Antibody variants against a MoaD/ThiS family protein

The target is a MoaD/ThiS family protein from Chloroflexota: MSATIRPFGMLREYLRGEKEARVEGGQTVRQALASLGIPPEVVALVLVNDQPQEKDYVLQEGDVVKILAVIGGG

The starting antibody Fv, numbered sequentially along each chain: VH: QVQLVQSGAEVKKPGASVKVSCKASGYTLTNSWTEWVRQAPRQGLEWMGEINTYNGEIRLNQKFKDRVTMTRDTSTSTVYMELSSLRSEDTAVYYCARFDFPEARYYWGQGTLVTVSS VL: DIVMTQTPLSLSVTPGQPASISCRSSQSLLDDDGMSFLYWYLHKPGQPPQLLIYEVSIRASGVPDRFSGSGSGTDFTLKISRVEAEDVGVYYCMQRRDGSATFGGGTKVEIK

The two are predicted to dock like this:
Amino acid sequence: MSATIRPFGMLREYLRGEKEARVEGGQTVRQALASLGIPPEVVALVLVNDQPQEKDYVLQEGDVVKILAVIGGG
Amino acid sequence: QVQLVQSGAEVKKPGASVKVSCKASGYTLTNSWTEWVRQAPRQGLEWMGEINTYNGEIRLNQKFKDRVTMTRDTSTSTVYMELSSLRSEDTAVYYCARFDFPEARYYWGQGTLVTVSS
Amino acid sequence: DIVMTQTPLSLSVTPGQPASISCRSSQSLLDDDGMSFLYWYLHKPGQPPQLLIYEVSIRASGVPDRFSGSGSGTDFTLKISRVEAEDVGVYYCMQRRDGSATFGGGTKVEIK
């Protein structure tokens, strides 16, 4: 079971310039972020399949997760 | 503060291997990518590759893909880079590094001189 | 692989004068998201490299504001508004598109 994390903007620094990373499904977004070395606290917005979700959302097979940092100094 | 401490200088013969260690203190390697960069005498910086200390994913400069192995030991917060089939042109200072984002700060090891001479 | 070409290969600069370093990539660094992962490093004698600029124009922590980066596509520039003695060293651009990285050949900056 796999899902995809797509960081945007400066969060792409955590993927070393790659656009996305694959993670195991069945874990939370928070756990997936940690597995990639992305601190959950720098992520302000989580979109799973273009719908807002909490970091406790459990990833499903084929989910595409977009993440964005604090926007507007926030 | 994160500090990266590398193993000491090495002298090797052509055809041998060298394994350089990079130990982190004040931070665990399970939270970051560690990359390796080298510099030969009178030459520029050359990116060799990197390892994700969370999941063990490795990305390599294709120039080195058949000769470089990277490993991690999360219990000691240490990353290793092993370069095999050494040639005289592999004589260089080898650096480990990590980027601490969002602080936007790079942490670098002190460098490890590897000399390959026949 | 993306080749990074720096010019000039060396600069001799009178203290207090500006310096400009050019970096050109063999292909565009502008990705689908409108981002370019272009970095500038300074490698001073006897020290490990240090990051100056990331994402074309953003200064890394602790970097003085006399350093600025600009550019897009294939052409990028590092400017030092007033060179100081501590700025001596070799400057490298580096790109990180699609998860791989390539350094430019370096530009040596000396005080004259």

All structures and binding effects here are computed predictions, not measurements.

Q: What comes of changing heavy glutamate 35 to aspartate and light arginine 96 to glutamate?

A: The pair ranks far lower than the starting design, which remains the reference, the best design so far. Heavy Glu35 forms a salt bridge with target Arg16, and light Arg96 lies against that same residue. The shorter aspartate may not reach, but the variant has no reliable pose to confirm this.

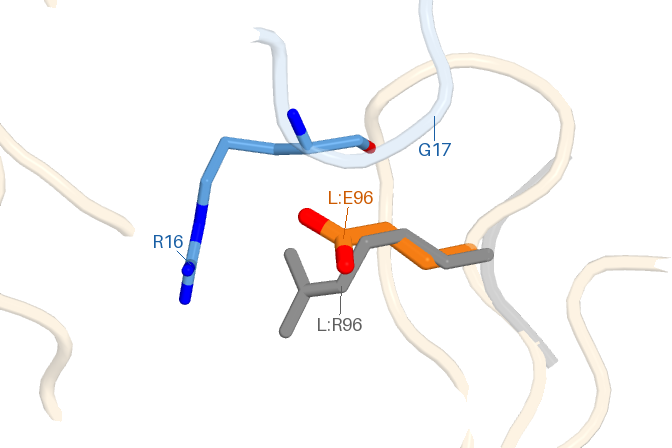
Light arginine 96 to glutamate, overlaid near target Arg16 and Gly17, with the old side chain gray, the new orange and target residues blue. These views use one predicted model apiece and draw its polar contacts as dashes; the text counts only contacts that most of the models share.

Q: How about heavy tryptophan 33 to leucine, heavy asparagine 52 to tyrosine, light phenylalanine 37 to tryptophan and light glutamate 55 to asparagine?

A: This trial is predicted to weaken binding greatly. In the reference, heavy Trp33 hydrogen-bonds to the backbone of target Tyr14 and rests on Arg16, while light Phe37 and Glu55 meet target Glu13. Leucine's side chain cannot make that bond, one possible cause in a variant that cannot be confidently placed.

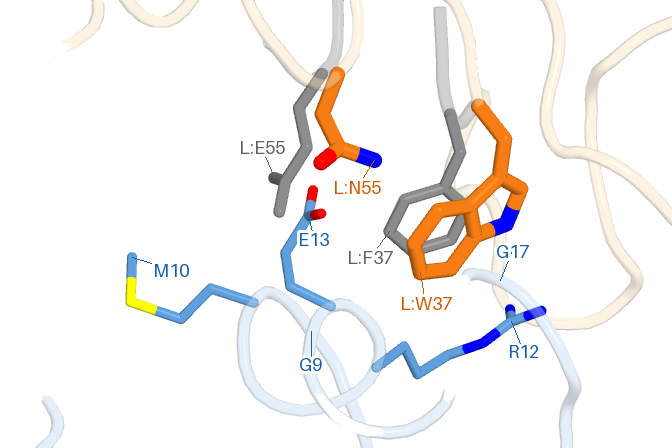
Light phenylalanine 37 to tryptophan and glutamate 55 to asparagine, overlaid near target Arg12 and Glu13.

Q: What follows from heavy asparagine 31 to serine with light tyrosine 39 to arginine?

A: They are predicted to be tolerated, leaving the reference unchanged. Light Arg39 replaces a hydrogen bond to target Glu13 with a salt bridge, but brings positive charge near target Arg16. The pose shifts, and heavy Phe101 loses its backbone hydrogen bond to target Tyr14, so gains and losses may cancel.

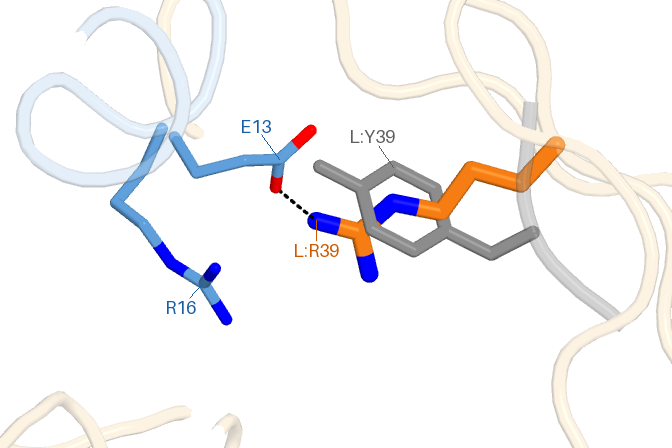
Light tyrosine 39 to arginine, with target Glu13 and Arg16.

Q: And heavy asparagine 55 to lysine, heavy phenylalanine 101 to methionine, light phenylalanine 37 to tryptophan and light tyrosine 54 to asparagine?

A: The set ranks much lower, with no dependable pose. Heavy Asn55 and light framework Tyr54 only graze the target, whereas the two phenylalanines together cover target Met10, Arg12, Glu13, Tyr14 and Gly17. Disturbing that packing is a plausible cause.

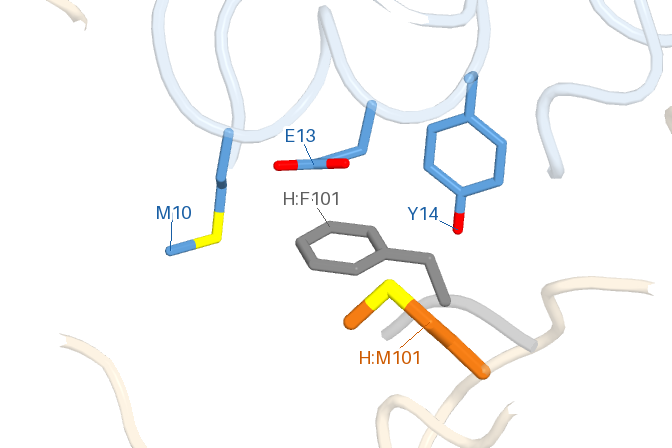
Heavy phenylalanine 101 to methionine, overlaid near target Met10, Glu13 and Tyr14.

Q: What does heavy asparagine 31 to glycine do alone?

A: It ranks about level and is not kept. Either residue at this CDR-H1 position just brushes target Gly37, suggesting that the side chain contributes little.

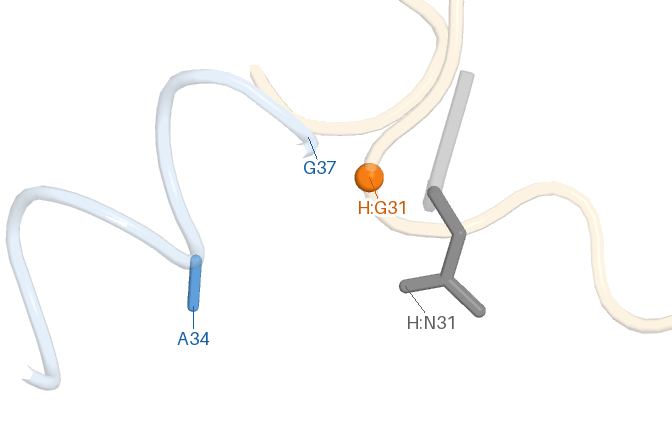
Heavy asparagine 31 to glycine, with target Ala34 and Gly37.

Q: How do heavy asparagine 31 to phenylalanine, heavy tyrosine 54 to histidine, light phenylalanine 37 to isoleucine and light tyrosine 39 to phenylalanine fare?

A: Together they are predicted to be damaging. Light Phe39 lacks the hydroxyl that bonds to target Glu13, and heavy His54 may not match tyrosine's contacts with target Ala34 and Ser35. The new pose is too uncertain to tell.

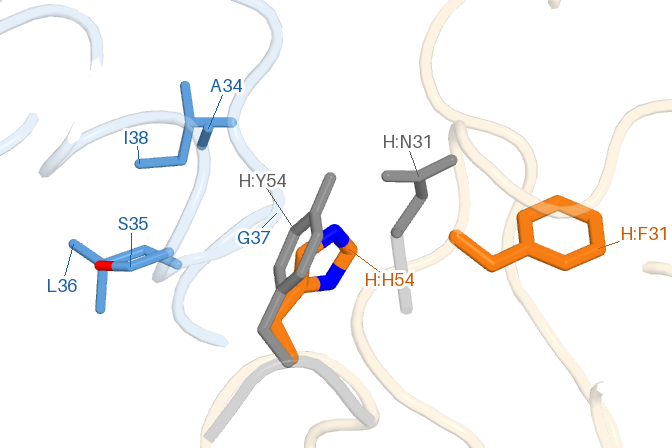
Heavy tyrosine 54 to histidine and asparagine 31 to phenylalanine, overlaid near target Ala34 through Ile38.

Q: What about heavy arginine 59 to leucine, heavy phenylalanine 99 to tyrosine, light aspartate 33 to glutamate and light arginine 96 to leucine?

A: Binding is predicted to weaken sharply, and no clear pose emerges. In the reference, both arginines lie against target Arg16, heavy Arg59 bonds to the backbone of target Leu15, and light Asp33 pairs with target Arg12. Leucines may suit this polar patch poorly.

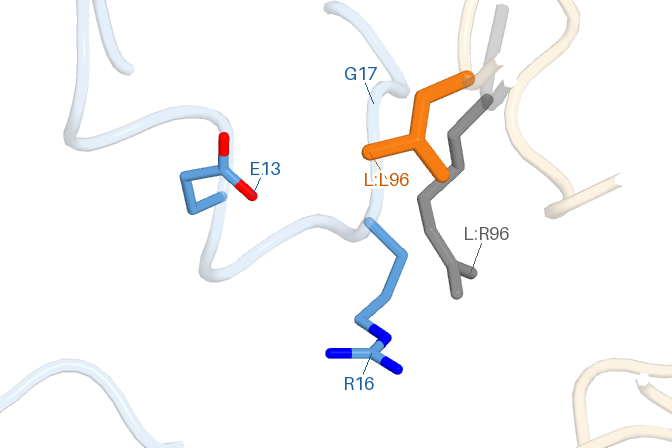
Light arginine 96 to leucine, overlaid near target Glu13, Arg16 and Gly17.

Q: What happens with heavy phenylalanine 101 to proline and light phenylalanine 37 to glutamine?

A: The pair ranks higher and becomes the reference. In CDR-H3, heavy Pro101 keeps the packing against target Met10, Glu13 and Tyr14 despite losing a backbone hydrogen bond, and neighboring heavy Pro102 gains contact with target Met10. Light Gln37 hardly reaches the target. Proline may stiffen the loop enough to outweigh these losses.

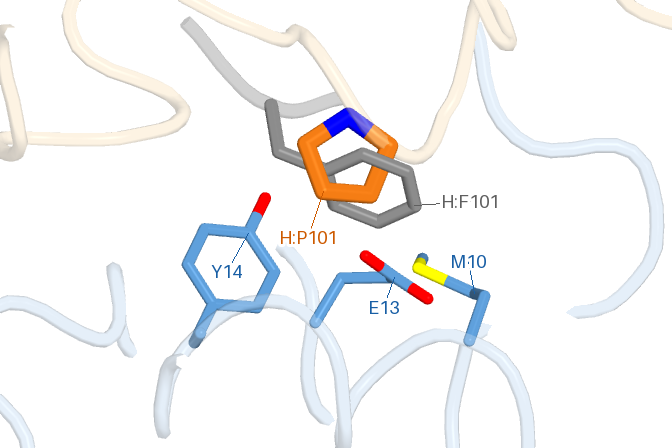
Heavy phenylalanine 101 to proline, with target Met10, Glu13 and Tyr14.

Q: And light methionine 35 to phenylalanine with light glutamine 37 to phenylalanine?

A: This CDR-L1 pair is predicted to be advantageous and is carried forward. Light Phe35 rests on target Arg12 as methionine does, while light Phe37 recovers its packing against target Arg12, Glu13 and Gly17. That restored aromatic surface is the likelier explanation, though the trial does not isolate it.

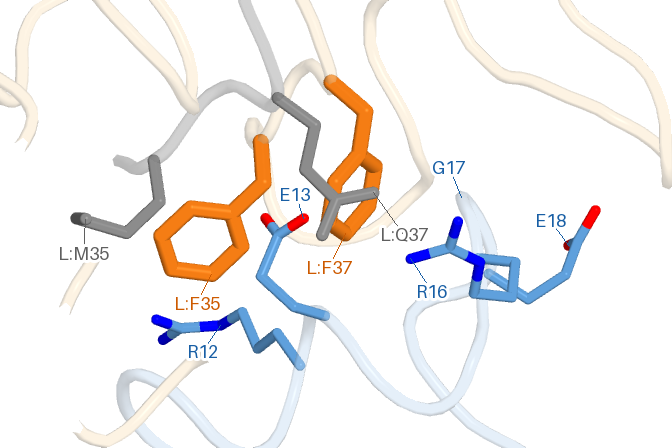
Light glutamine 37 and methionine 35 each to phenylalanine, with target Arg12, Glu13 and Gly17.

Q: How about heavy asparagine 31 to leucine, heavy arginine 59 to glutamine, light glutamate 55 to asparagine and light arginine 96 to methionine?

A: The variant ranks far lower and cannot be placed reliably. The two heavy residues make only glancing contact in the reference, so suspicion falls more on losing light Glu55 and Arg96, which sit against target Glu13 and Arg16 respectively.

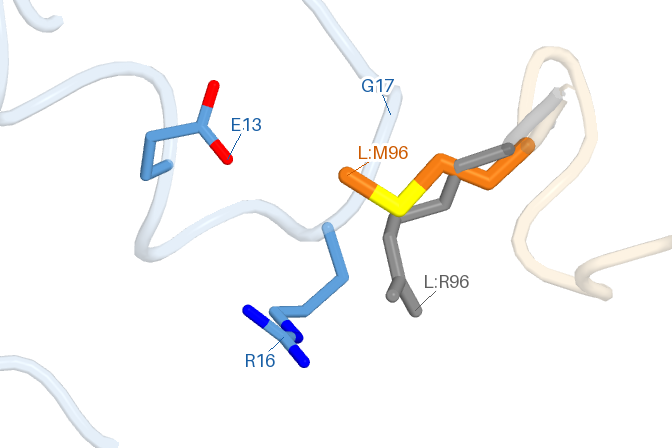
Light arginine 96 to methionine, overlaid near target Glu13, Arg16 and Gly17.

Q: What does heavy proline 101 to phenylalanine do alone?

A: It is predicted to weaken binding, so proline stays. The phenyl ring keeps target Met10 but meets Val42 and Ala69 in place of Glu13 and Tyr14, and heavy Pro102 loses target Met10. The compact proline seems to seat the loop better on this helix.

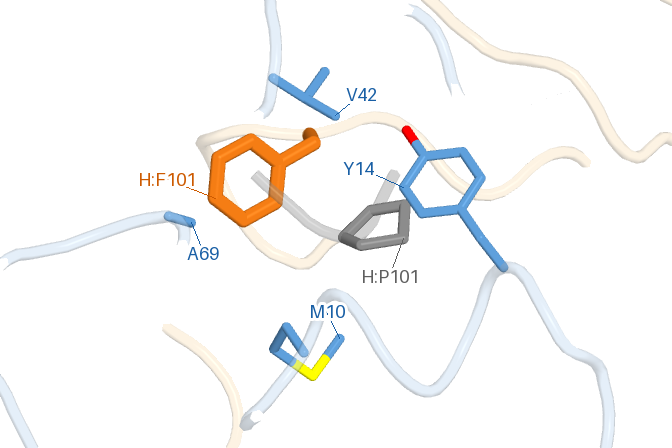
Heavy proline 101 to phenylalanine, overlaid near target Met10, Tyr14, Val42 and Ala69.

Q: How does heavy asparagine 31 to glycine fare on this reference?

A: The mutation is again predicted to be tolerated and is not adopted. Both residues skim target Tyr14. Added packing elsewhere, against target Gly37 and Val42, brings no evident benefit.

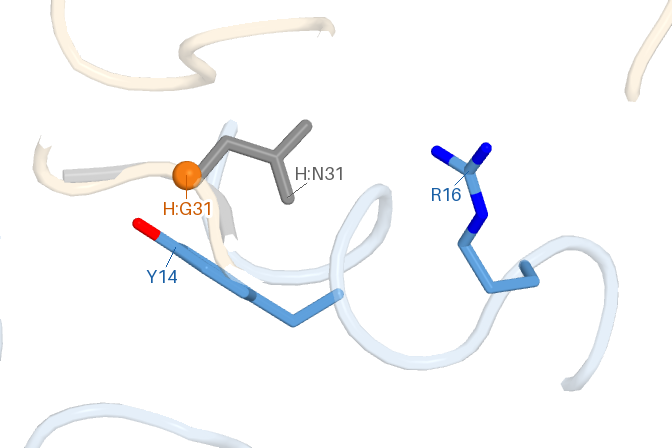
Heavy asparagine 31 to glycine, with target Tyr14 and Arg16.

Q: What of light arginine 96 to tyrosine?

A: This single CDR-L3 mutation is predicted to be severely damaging. Tyrosine still lies against target Arg16 and removes a close pairing of positive charges, although light Tyr39 loses its packing with target Glu13. The contacts do not explain so large a drop.

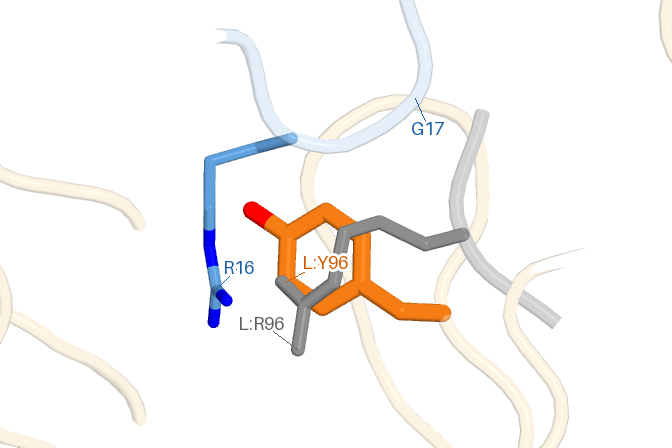
Light arginine 96 to tyrosine, with target Arg16 and Gly17.

Q: And heavy tyrosine 54 to valine?

A: Valine is predicted to strengthen binding and joins the reference. This CDR-H2 position trades contact with target Ala34 for Ser35 and Gly37. A small branched side chain may fit more closely where the target's helix gives way to a loop.

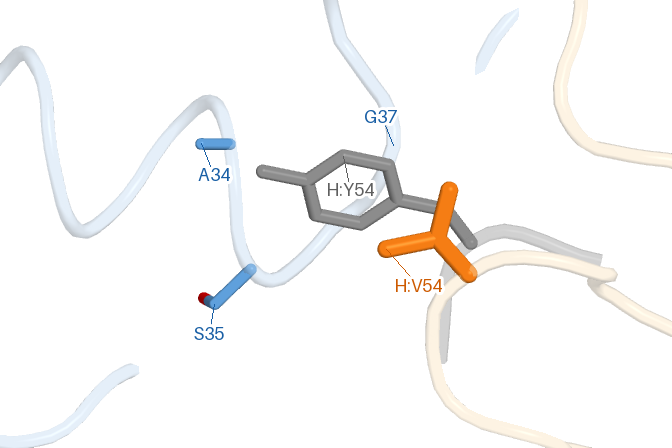
Heavy tyrosine 54 to valine, overlaid near target Ala34, Ser35 and Gly37.

Q: What follows from heavy valine 54 to asparagine, light phenylalanine 35 to tyrosine, light phenylalanine 37 to glutamine and light arginine 96 to tryptophan?

A: The combination ranks much lower, without a trustworthy pose. It replaces heavy Val54 against target Ser35, light Phe37 against target Glu13 and light Arg96 against target Arg16. Earlier trials point to a preference for each, so several losses may add up.

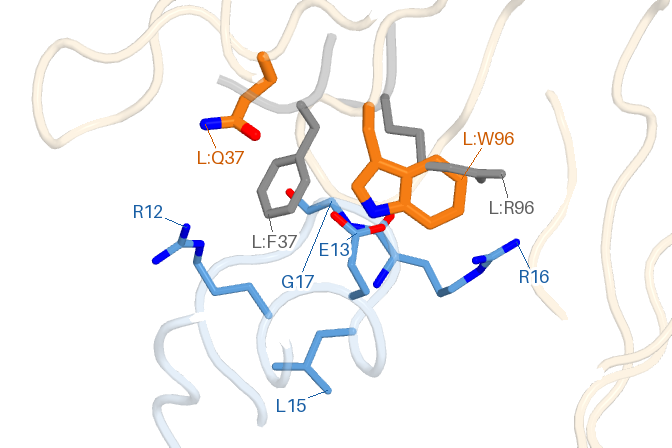
Light arginine 96 to tryptophan and phenylalanine 37 to glutamine, overlaid near target Arg12, Glu13 and Arg16.

Q: What does light phenylalanine 35 to methionine do alone?

A: It ranks about the same, and the reference stands. Both side chains lean on target Arg12, which gains salt bridges to light Asp31 and Asp33 while losing one to light Glu55. The tie suggests that light Phe37 supplies the gain in the earlier CDR-L1 pair.

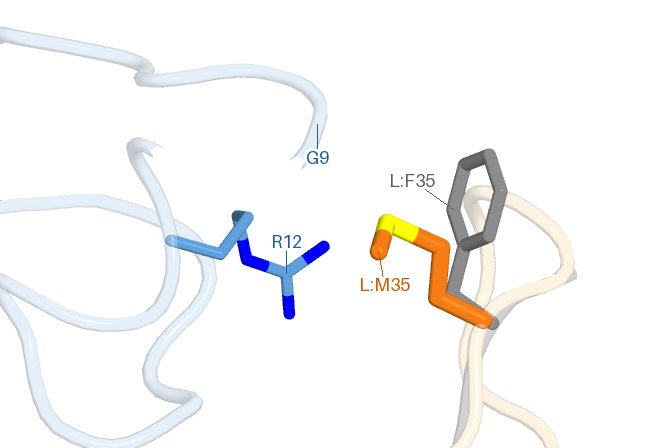
Light phenylalanine 35 to methionine, with target Gly9 and Arg12.

Q: How about heavy asparagine 31 to glycine, heavy serine 32 to proline, heavy tyrosine 106 to glutamate and light phenylalanine 35 to methionine?

A: The set is predicted to be advantageous, and all four are kept. In CDR-H1, heavy Pro32 settles against target Gly37, which serine only grazes. Heavy Glu106, in CDR-H3, makes no lasting contact where tyrosine brushes target Arg16. Light Met35 meets target Gly9, and light Asp31 and Asp33 gain salt bridges to target Arg12. Since the glycine and methionine mutations each rank level alone, proline or glutamate may be responsible, but neither is isolated.

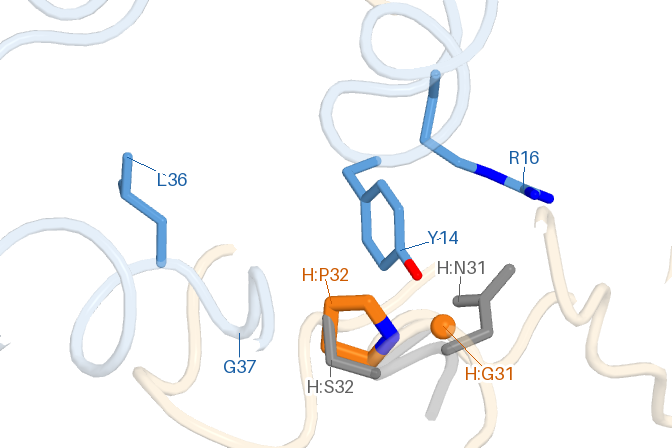
Heavy serine 32 to proline and asparagine 31 to glycine, with target Tyr14, Arg16, Leu36 and Gly37.

That variant is the overall best, ranking far higher than the start with a confidently modelled interface. It differs from the start by heavy Gly31, Pro32, Val54, Pro101 and Glu106: VH: QVQLVQSGAEVKKPGASVKVSCKASGYTLTGPWTEWVRQAPRQGLEWMGEINTVNGEIRLNQKFKDRVTMTRDTSTSTVYMELSSLRSEDTAVYYCARFDPPEAREYWGQGTLVTVSS VL: DIVMTQTPLSLSVTPGQPASISCRSSQSLLDDDGMSFLYWYLHKPGQPPQLLIYEVSIRASGVPDRFSGSGSGTDFTLKISRVEAEDVGVYYCMQRRDGSATFGGGTKVEIK

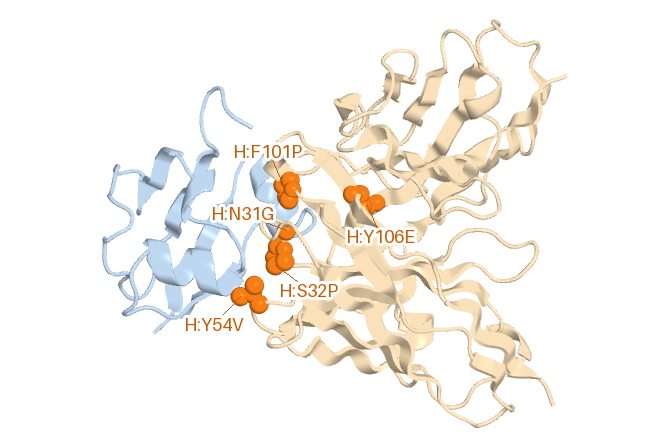
The final complex, target pale blue and binder pale orange, with side chains that differ from the start as orange spheres.

Q: What does this target want from a binder?

A: The predictions favor surrounding target Arg16 with aromatic heavy Trp33, acidic heavy Glu35 and Glu50, and light Arg96 despite its like charge. In the best model, light Asp31, Asp32 and Asp33 together pair with target Arg6, Arg12 and Lys19, while light Phe37 and Tyr39 offer target Glu13 a ring and a hydrogen bond. Compact nonpolar residues are favored on the heavy chain: Pro101 against target Glu13 and Tyr14, and Val54, perhaps with Pro32, against target Gly37.

Heavy position 31 tolerates glycine or asparagine, and light position 35 methionine or phenylalanine. The predictions disfavor large aromatic rings at heavy 54 and 101, and every variant that replaces light Arg96 ranks far lower, although only tyrosine is tested alone.